The target is a DUF2922 domain-containing protein from Macrococcus, and the sequence used may be just one domain of it. The site is made of helical stretches and neighbouring loops, and mixes hydrophobic with charged side chains. The binder is an antibody Fv. Nothing here is measured in a lab: structures and outcomes alike are computed.

Target: MKPVLAYYLLHTIQLHHREPLTYEQLKNLTVNPLSEIEEQHFDAEIARLKQEKLITLDSAITLTFTGEAVLQQHKADLKFNEED

Starting binder: VH: DVQLQESGPSLVKPSQTLSLTCSVTGDSVTSGYWSWIRKFPGNRLEYMGYVSSGGFKFYNPSLKSRISITRDTSKNQYYLDLNSVTTEDTATYYCANDGFYYWGQGTLVTVSA VL: DIVLTQSPATLSVTPGNSVSLSCRASQSVLKFLHWYQQKSHESPRLLIKAASFLLSGIPSRFSGSGSGTDFTLSINSVETEDFGMYFCQQEVGLLSTFGGGTKLEIK

Binder residues are marked HC (heavy chain) or LC (light chain), and unmarked residues are the target's. Numbering is sequential along each chain and follows no antibody scheme. Each step starts from the parent, the best design up to that point.

Step 1 makes HC Y101→V and LC F53→W. The variant is predicted to be a stronger binder than the parent. In CDR-L2, the larger indole keeps the contact with H16 and also reaches L21 and L29. In CDR-H3, valine gives up the tyrosine's contact with R18 and its hydrogen bond to the L15 backbone, while LC K49 shifts to bond with that backbone and lie against H16. The wider hydrophobic contact plausibly helps, but neither change is tested alone. Both carry forward.

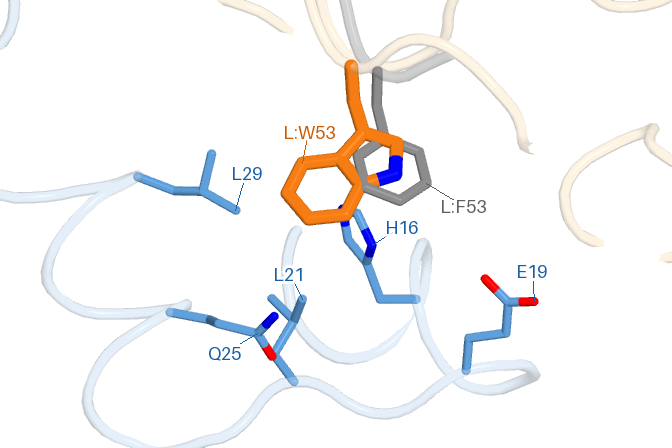
LC F53→W near H16, L21 and L29, with the old side chain gray, the new one orange and target residues blue. Here and below, any dashes link polar atoms that lie close in one sampled model; the discussion ignores those that don't recur across predictions.

Step 2 makes HC Y33→G. The modelled hold on the target is weaker, and the parent stays. Neither residue makes a steady target contact at this CDR-H1 position, though HC F56 loses touch with A69. The ring may support neighbouring loops, or glycine may leave its own loop too flexible.

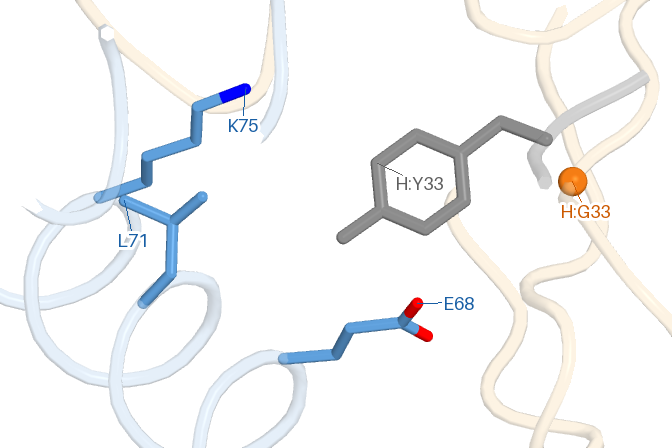
HC Y33→G with E68, L71 and K75.

Step 3 makes HC G54→D. With this change the binder is expected to bind less strongly, so it is dropped. The CDR-H2 glycine grazes F65 and E68, the aspartate only F65. HC S53 loses its hydrogen bond to E68, and HC F56 its contact with A69. A new negative charge near E68 probably disturbs the loop's fit.

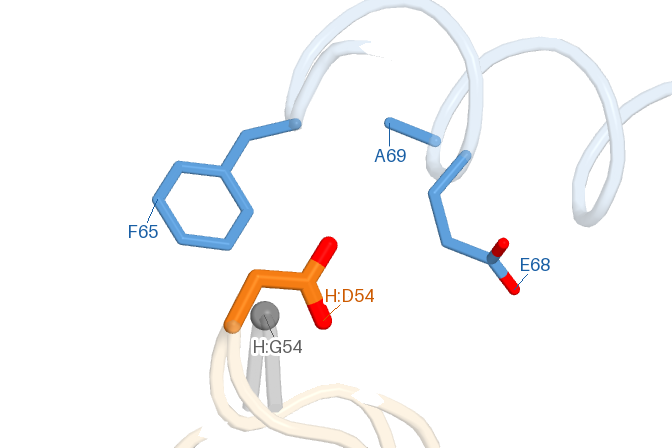
HC G54→D with F65, E68 and A69.

Step 4 makes HC S31→H and LC G93→Q. The predicted grip is looser than before, and neither is kept. In CDR-H1, histidine only brushes R18, where serine brushes H17 too. In CDR-L3, glutamine turns glycine's faint contacts into packing against L78 and a hydrogen bond to its backbone, but LC W53 loses L21. Either change could be responsible.

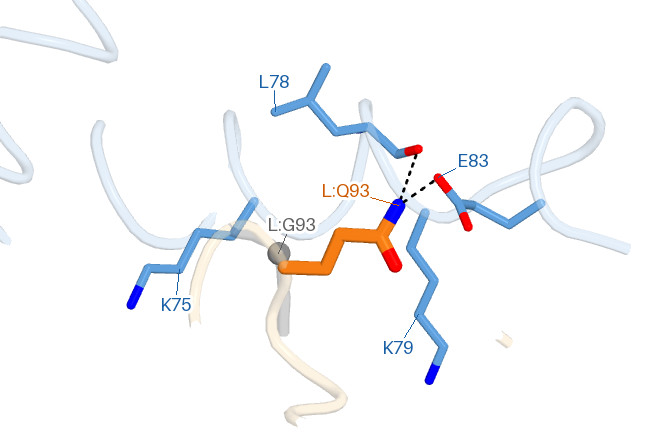
LC G93→Q with K75, L78 and K79.

Step 5 makes HC S31→T and HC F56→D. The variant is computed to be about as strong as the parent, which stays. Neither new residue touches the target steadily. The CDR-H2 ring's packing on A69 and Q72 disappears, as does the bond from HC S53 to E68, suggesting that these contacts are dispensable here.

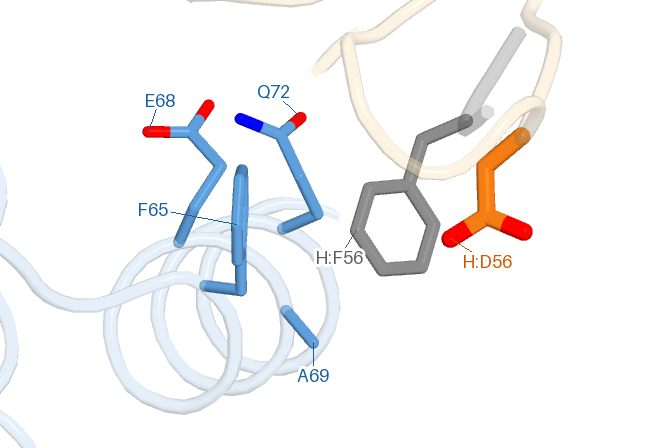
HC F56→D with E68, A69 and Q72.

Step 6 makes HC F56→Y. The predicted hold is essentially unchanged, and the parent stays. Tyrosine lies against A69 and Q72 just as phenylalanine does, and HC Y50 gains packing on Q72. The extra hydroxyl finds no partner on the target.

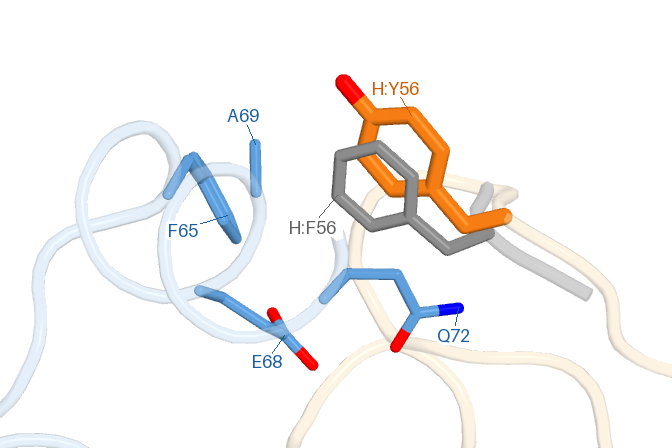
HC F56→Y with F65, A69 and Q72.

Step 7 makes LC G93→F. The binder is predicted to bind far less strongly, and the change is discarded. Despite its size, the ring only skims Y7, L78 and F80, so the contacts do not explain the drop. CDR-L3 may need glycine's compactness or backbone freedom, which would also fit step 4.

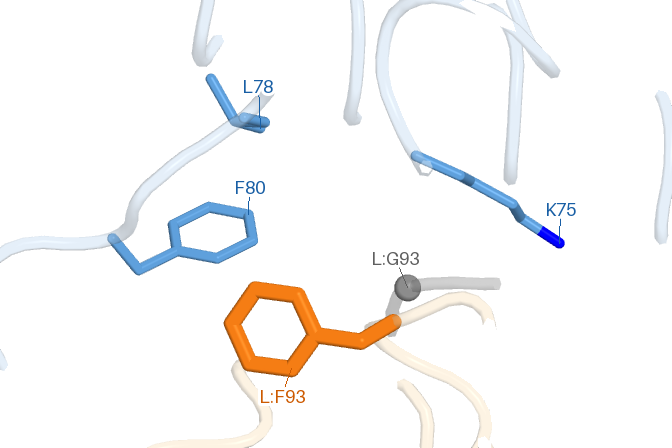
LC G93→F with K75, L78 and F80.

Step 8 makes HC S52→N and LC S28→F. The modelled grip is about as tight as before, and the parent stays. In CDR-H2, asparagine grazes E68 just as serine does, and the new CDR-L1 ring only just reaches F80. LC E91 gains a salt bridge to K75, with no evident net benefit.

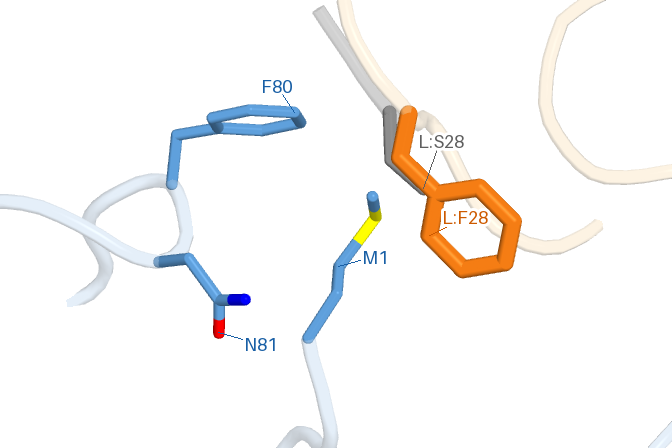
LC S28→F with M1, F80 and N81.

Step 9 makes HC Y50→D and LC E91→L. The variant is predicted to be a far weaker binder and is dropped. In the parent, HC Y50 in CDR-H2 lightly touches Q72, and the backbone of LC E91 in CDR-L3 hydrogen-bonds to H11. The variant cannot be placed reliably on the target. Losing an aromatic ring, or losing an acid near H11 and K75, could each be to blame.

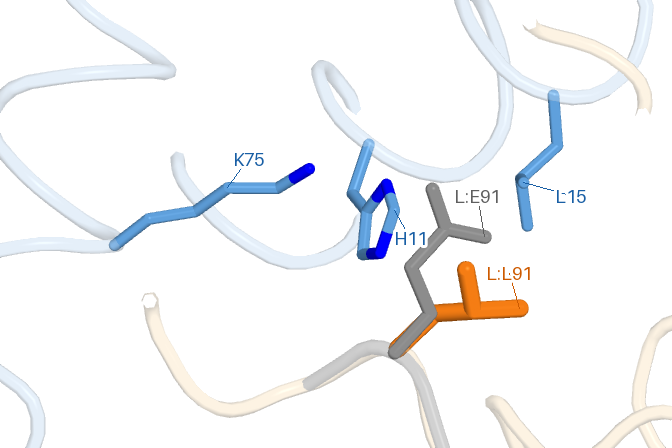
LC E91→L laid onto the parent's pose, with H11, L15 and K75.

Step 10 makes LC G93→T. The computed hold is weaker, so the glycine stays. Threonine packs against L78 and F80, and LC E91 pairs with K75, while HC S53 loses its bond to E68. Polar, aromatic and small branched replacements all appear in poorer variants, which suggests that loop shape matters more here than added contact.

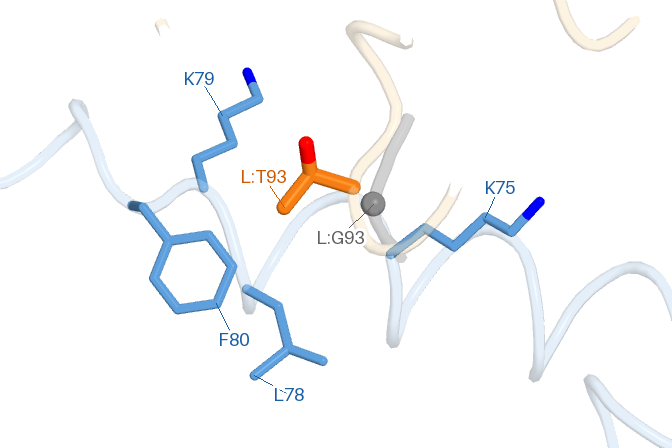
LC G93→T with K75, L78 and F80.

Step 11 makes HC F56→Y and LC L94→S. The binder is expected to bind less strongly, and neither is kept. The CDR-L3 leucine rests on K75 and A76, which serine hardly reaches. The tyrosine makes no steady contact this time, though LC E91 again pairs with K75. Since HC F56→Y alone is neutral, losing leucine's nonpolar packing is the likelier cause.

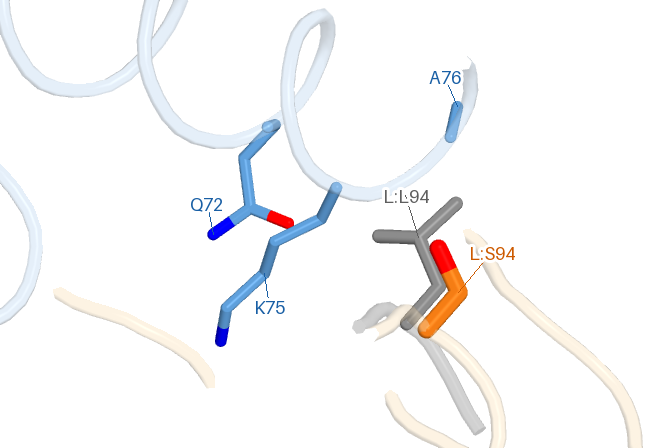
LC L94→S with Q72, K75 and A76.

Step 12 makes HC F100→D. The predicted grip is tighter than before, and this variant becomes the parent. Neither residue steadily touches the target, so the effect appears indirect. HC N97 gains a hydrogen bond to R18, HC Y102 packs against R18, and LC E91 forms its salt bridge to K75. Aspartate may reshape CDR-H3 around the arginine, and its charge may suit that neighbourhood.

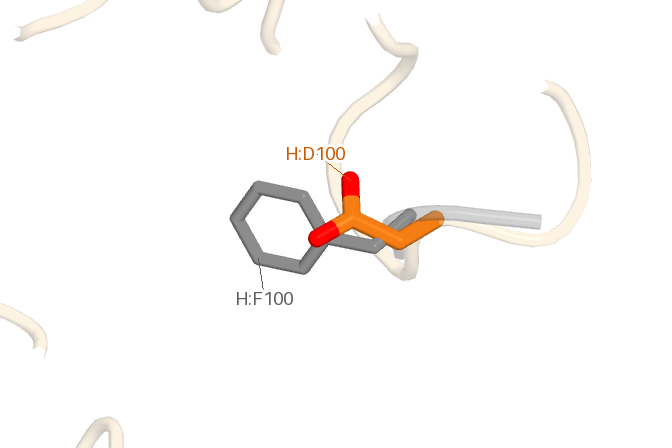
HC F100→D, with no target residue close enough to be drawn.

Step 13 makes LC K49→T and LC S56→N. The variant is modelled as the weaker binder, and the parent stays. The framework lysine bonds to the L15 backbone and lies along L15 and H16, both of which the shorter threonine scarcely touches. In CDR-L2, asparagine keeps serine's hydrogen bond to E19 and adds packing. The lost lysine reach is the likelier cost, though it is not isolated.

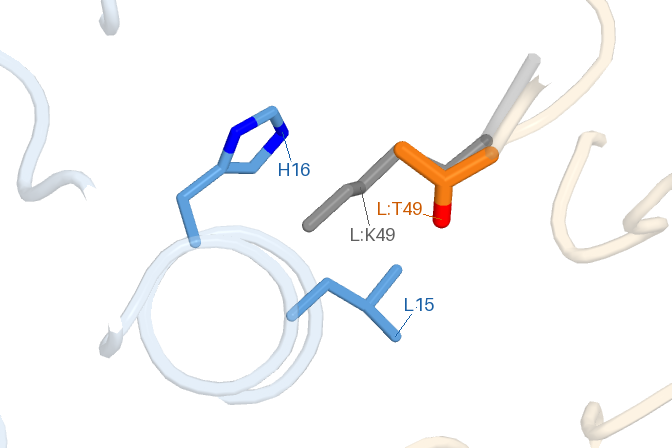
LC K49→T with L15 and H16.

Step 14 makes LC S28→G and LC F32→S. The predicted hold is far weaker, and both CDR-L1 changes are dropped. No dependable pose emerges. In the parent, LC S28 has no steady contact, whereas LC F32 nestles among Y7, Y8, H11 and L15. Serine cannot fill that space, which probably explains the result, although glycine may also loosen the loop.

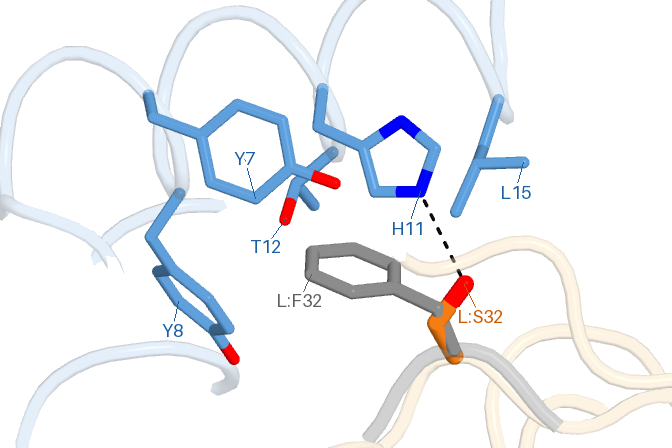
LC F32→S with Y7, Y8, H11 and L15.

Step 15 makes HC S52→T and LC E91→D. The binder is predicted to bind more strongly, and both carry forward. Threonine keeps the hydrogen bond that serine makes to E68 in this parent and adds packing on E68 and Q72. Glutamate's salt bridge to K75, and its packing and backbone bond with H11, give way to an aspartate that hydrogen-bonds to H11 and, through its own backbone, to K75. The extra methyl, the shorter acid or both may improve the fit.

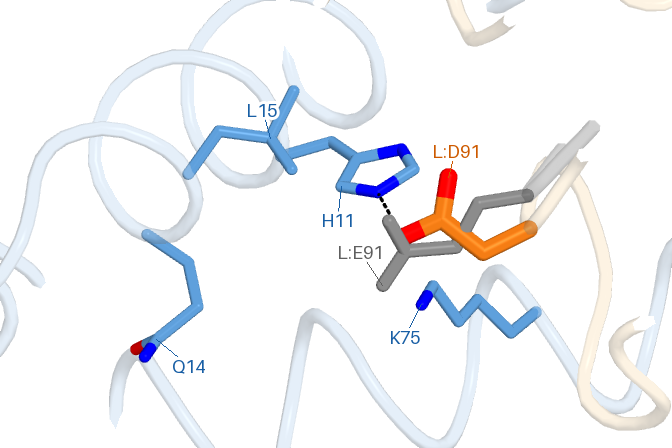
LC E91→D with H11, Q14 and K75.

Step 16 makes HC S31→R and LC V92→F. The computed grip is little different, and the parent stays. Arginine trades serine's hydrogen bond to H17 for a position near the like-charged R18. In CDR-L3, phenylalanine keeps valine's backbone bond and packing with Y7 but swaps F80 for L78. The two effects may be small or may cancel.

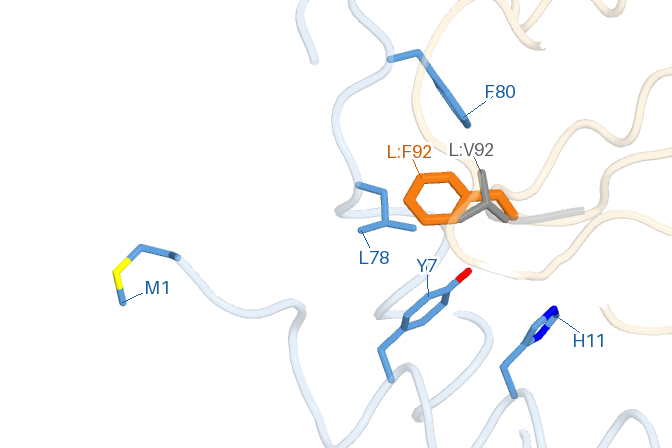
LC V92→F with Y7, L78 and F80.

The best design comes from step 15 and carries HC S52→T, HC F100→D, HC Y101→V, LC F53→W and LC E91→D. It is predicted to bind far better than the starting design, with a confidently modelled interface.

Final binder: VH: DVQLQESGPSLVKPSQTLSLTCSVTGDSVTSGYWSWIRKFPGNRLEYMGYVTSGGFKFYNPSLKSRISITRDTSKNQYYLDLNSVTTEDTATYYCANDGDVYWGQGTLVTVSA VL: DIVLTQSPATLSVTPGNSVSLSCRASQSVLKFLHWYQQKSHESPRLLIKAASWLLSGIPSRFSGSGSGTDFTLSINSVETEDFGMYFCQQDVGLLSTFGGGTKLEIK

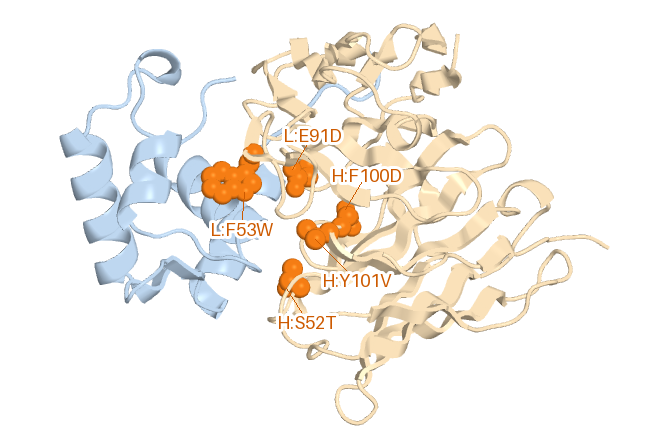
The final complex, with the target pale blue, the binder pale orange and side chains that differ from the start as orange spheres.

The predictions favor a binder that covers the target's nonpolar patches: an aromatic at LC 32 among Y7, Y8, H11 and L15, a large ring at LC 53 across H16, L21 and L29, and leucine at LC 94 on K75 and A76. They also favor well-placed polar groups, with lysine at LC 49 reaching the L15 backbone, aspartate at LC 91 by H11 and K75, and threonine at HC 52 against E68. R18 is held by HC D27, HC N97, HC D98 and HC Y102, with apparent indirect help from aspartate at HC 100. HC Y33 and HC Y50, which both bond to Q72 in the final model, are best kept. Several of these preferences rest on paired changes and are correspondingly less certain.

HC 56 and LC 92 appear tolerant. The predictions argue against replacing the glycine at LC 93, putting an acid at HC 54 beside E68, or shrinking the side chains at HC 33, LC 32, LC 49 and LC 94.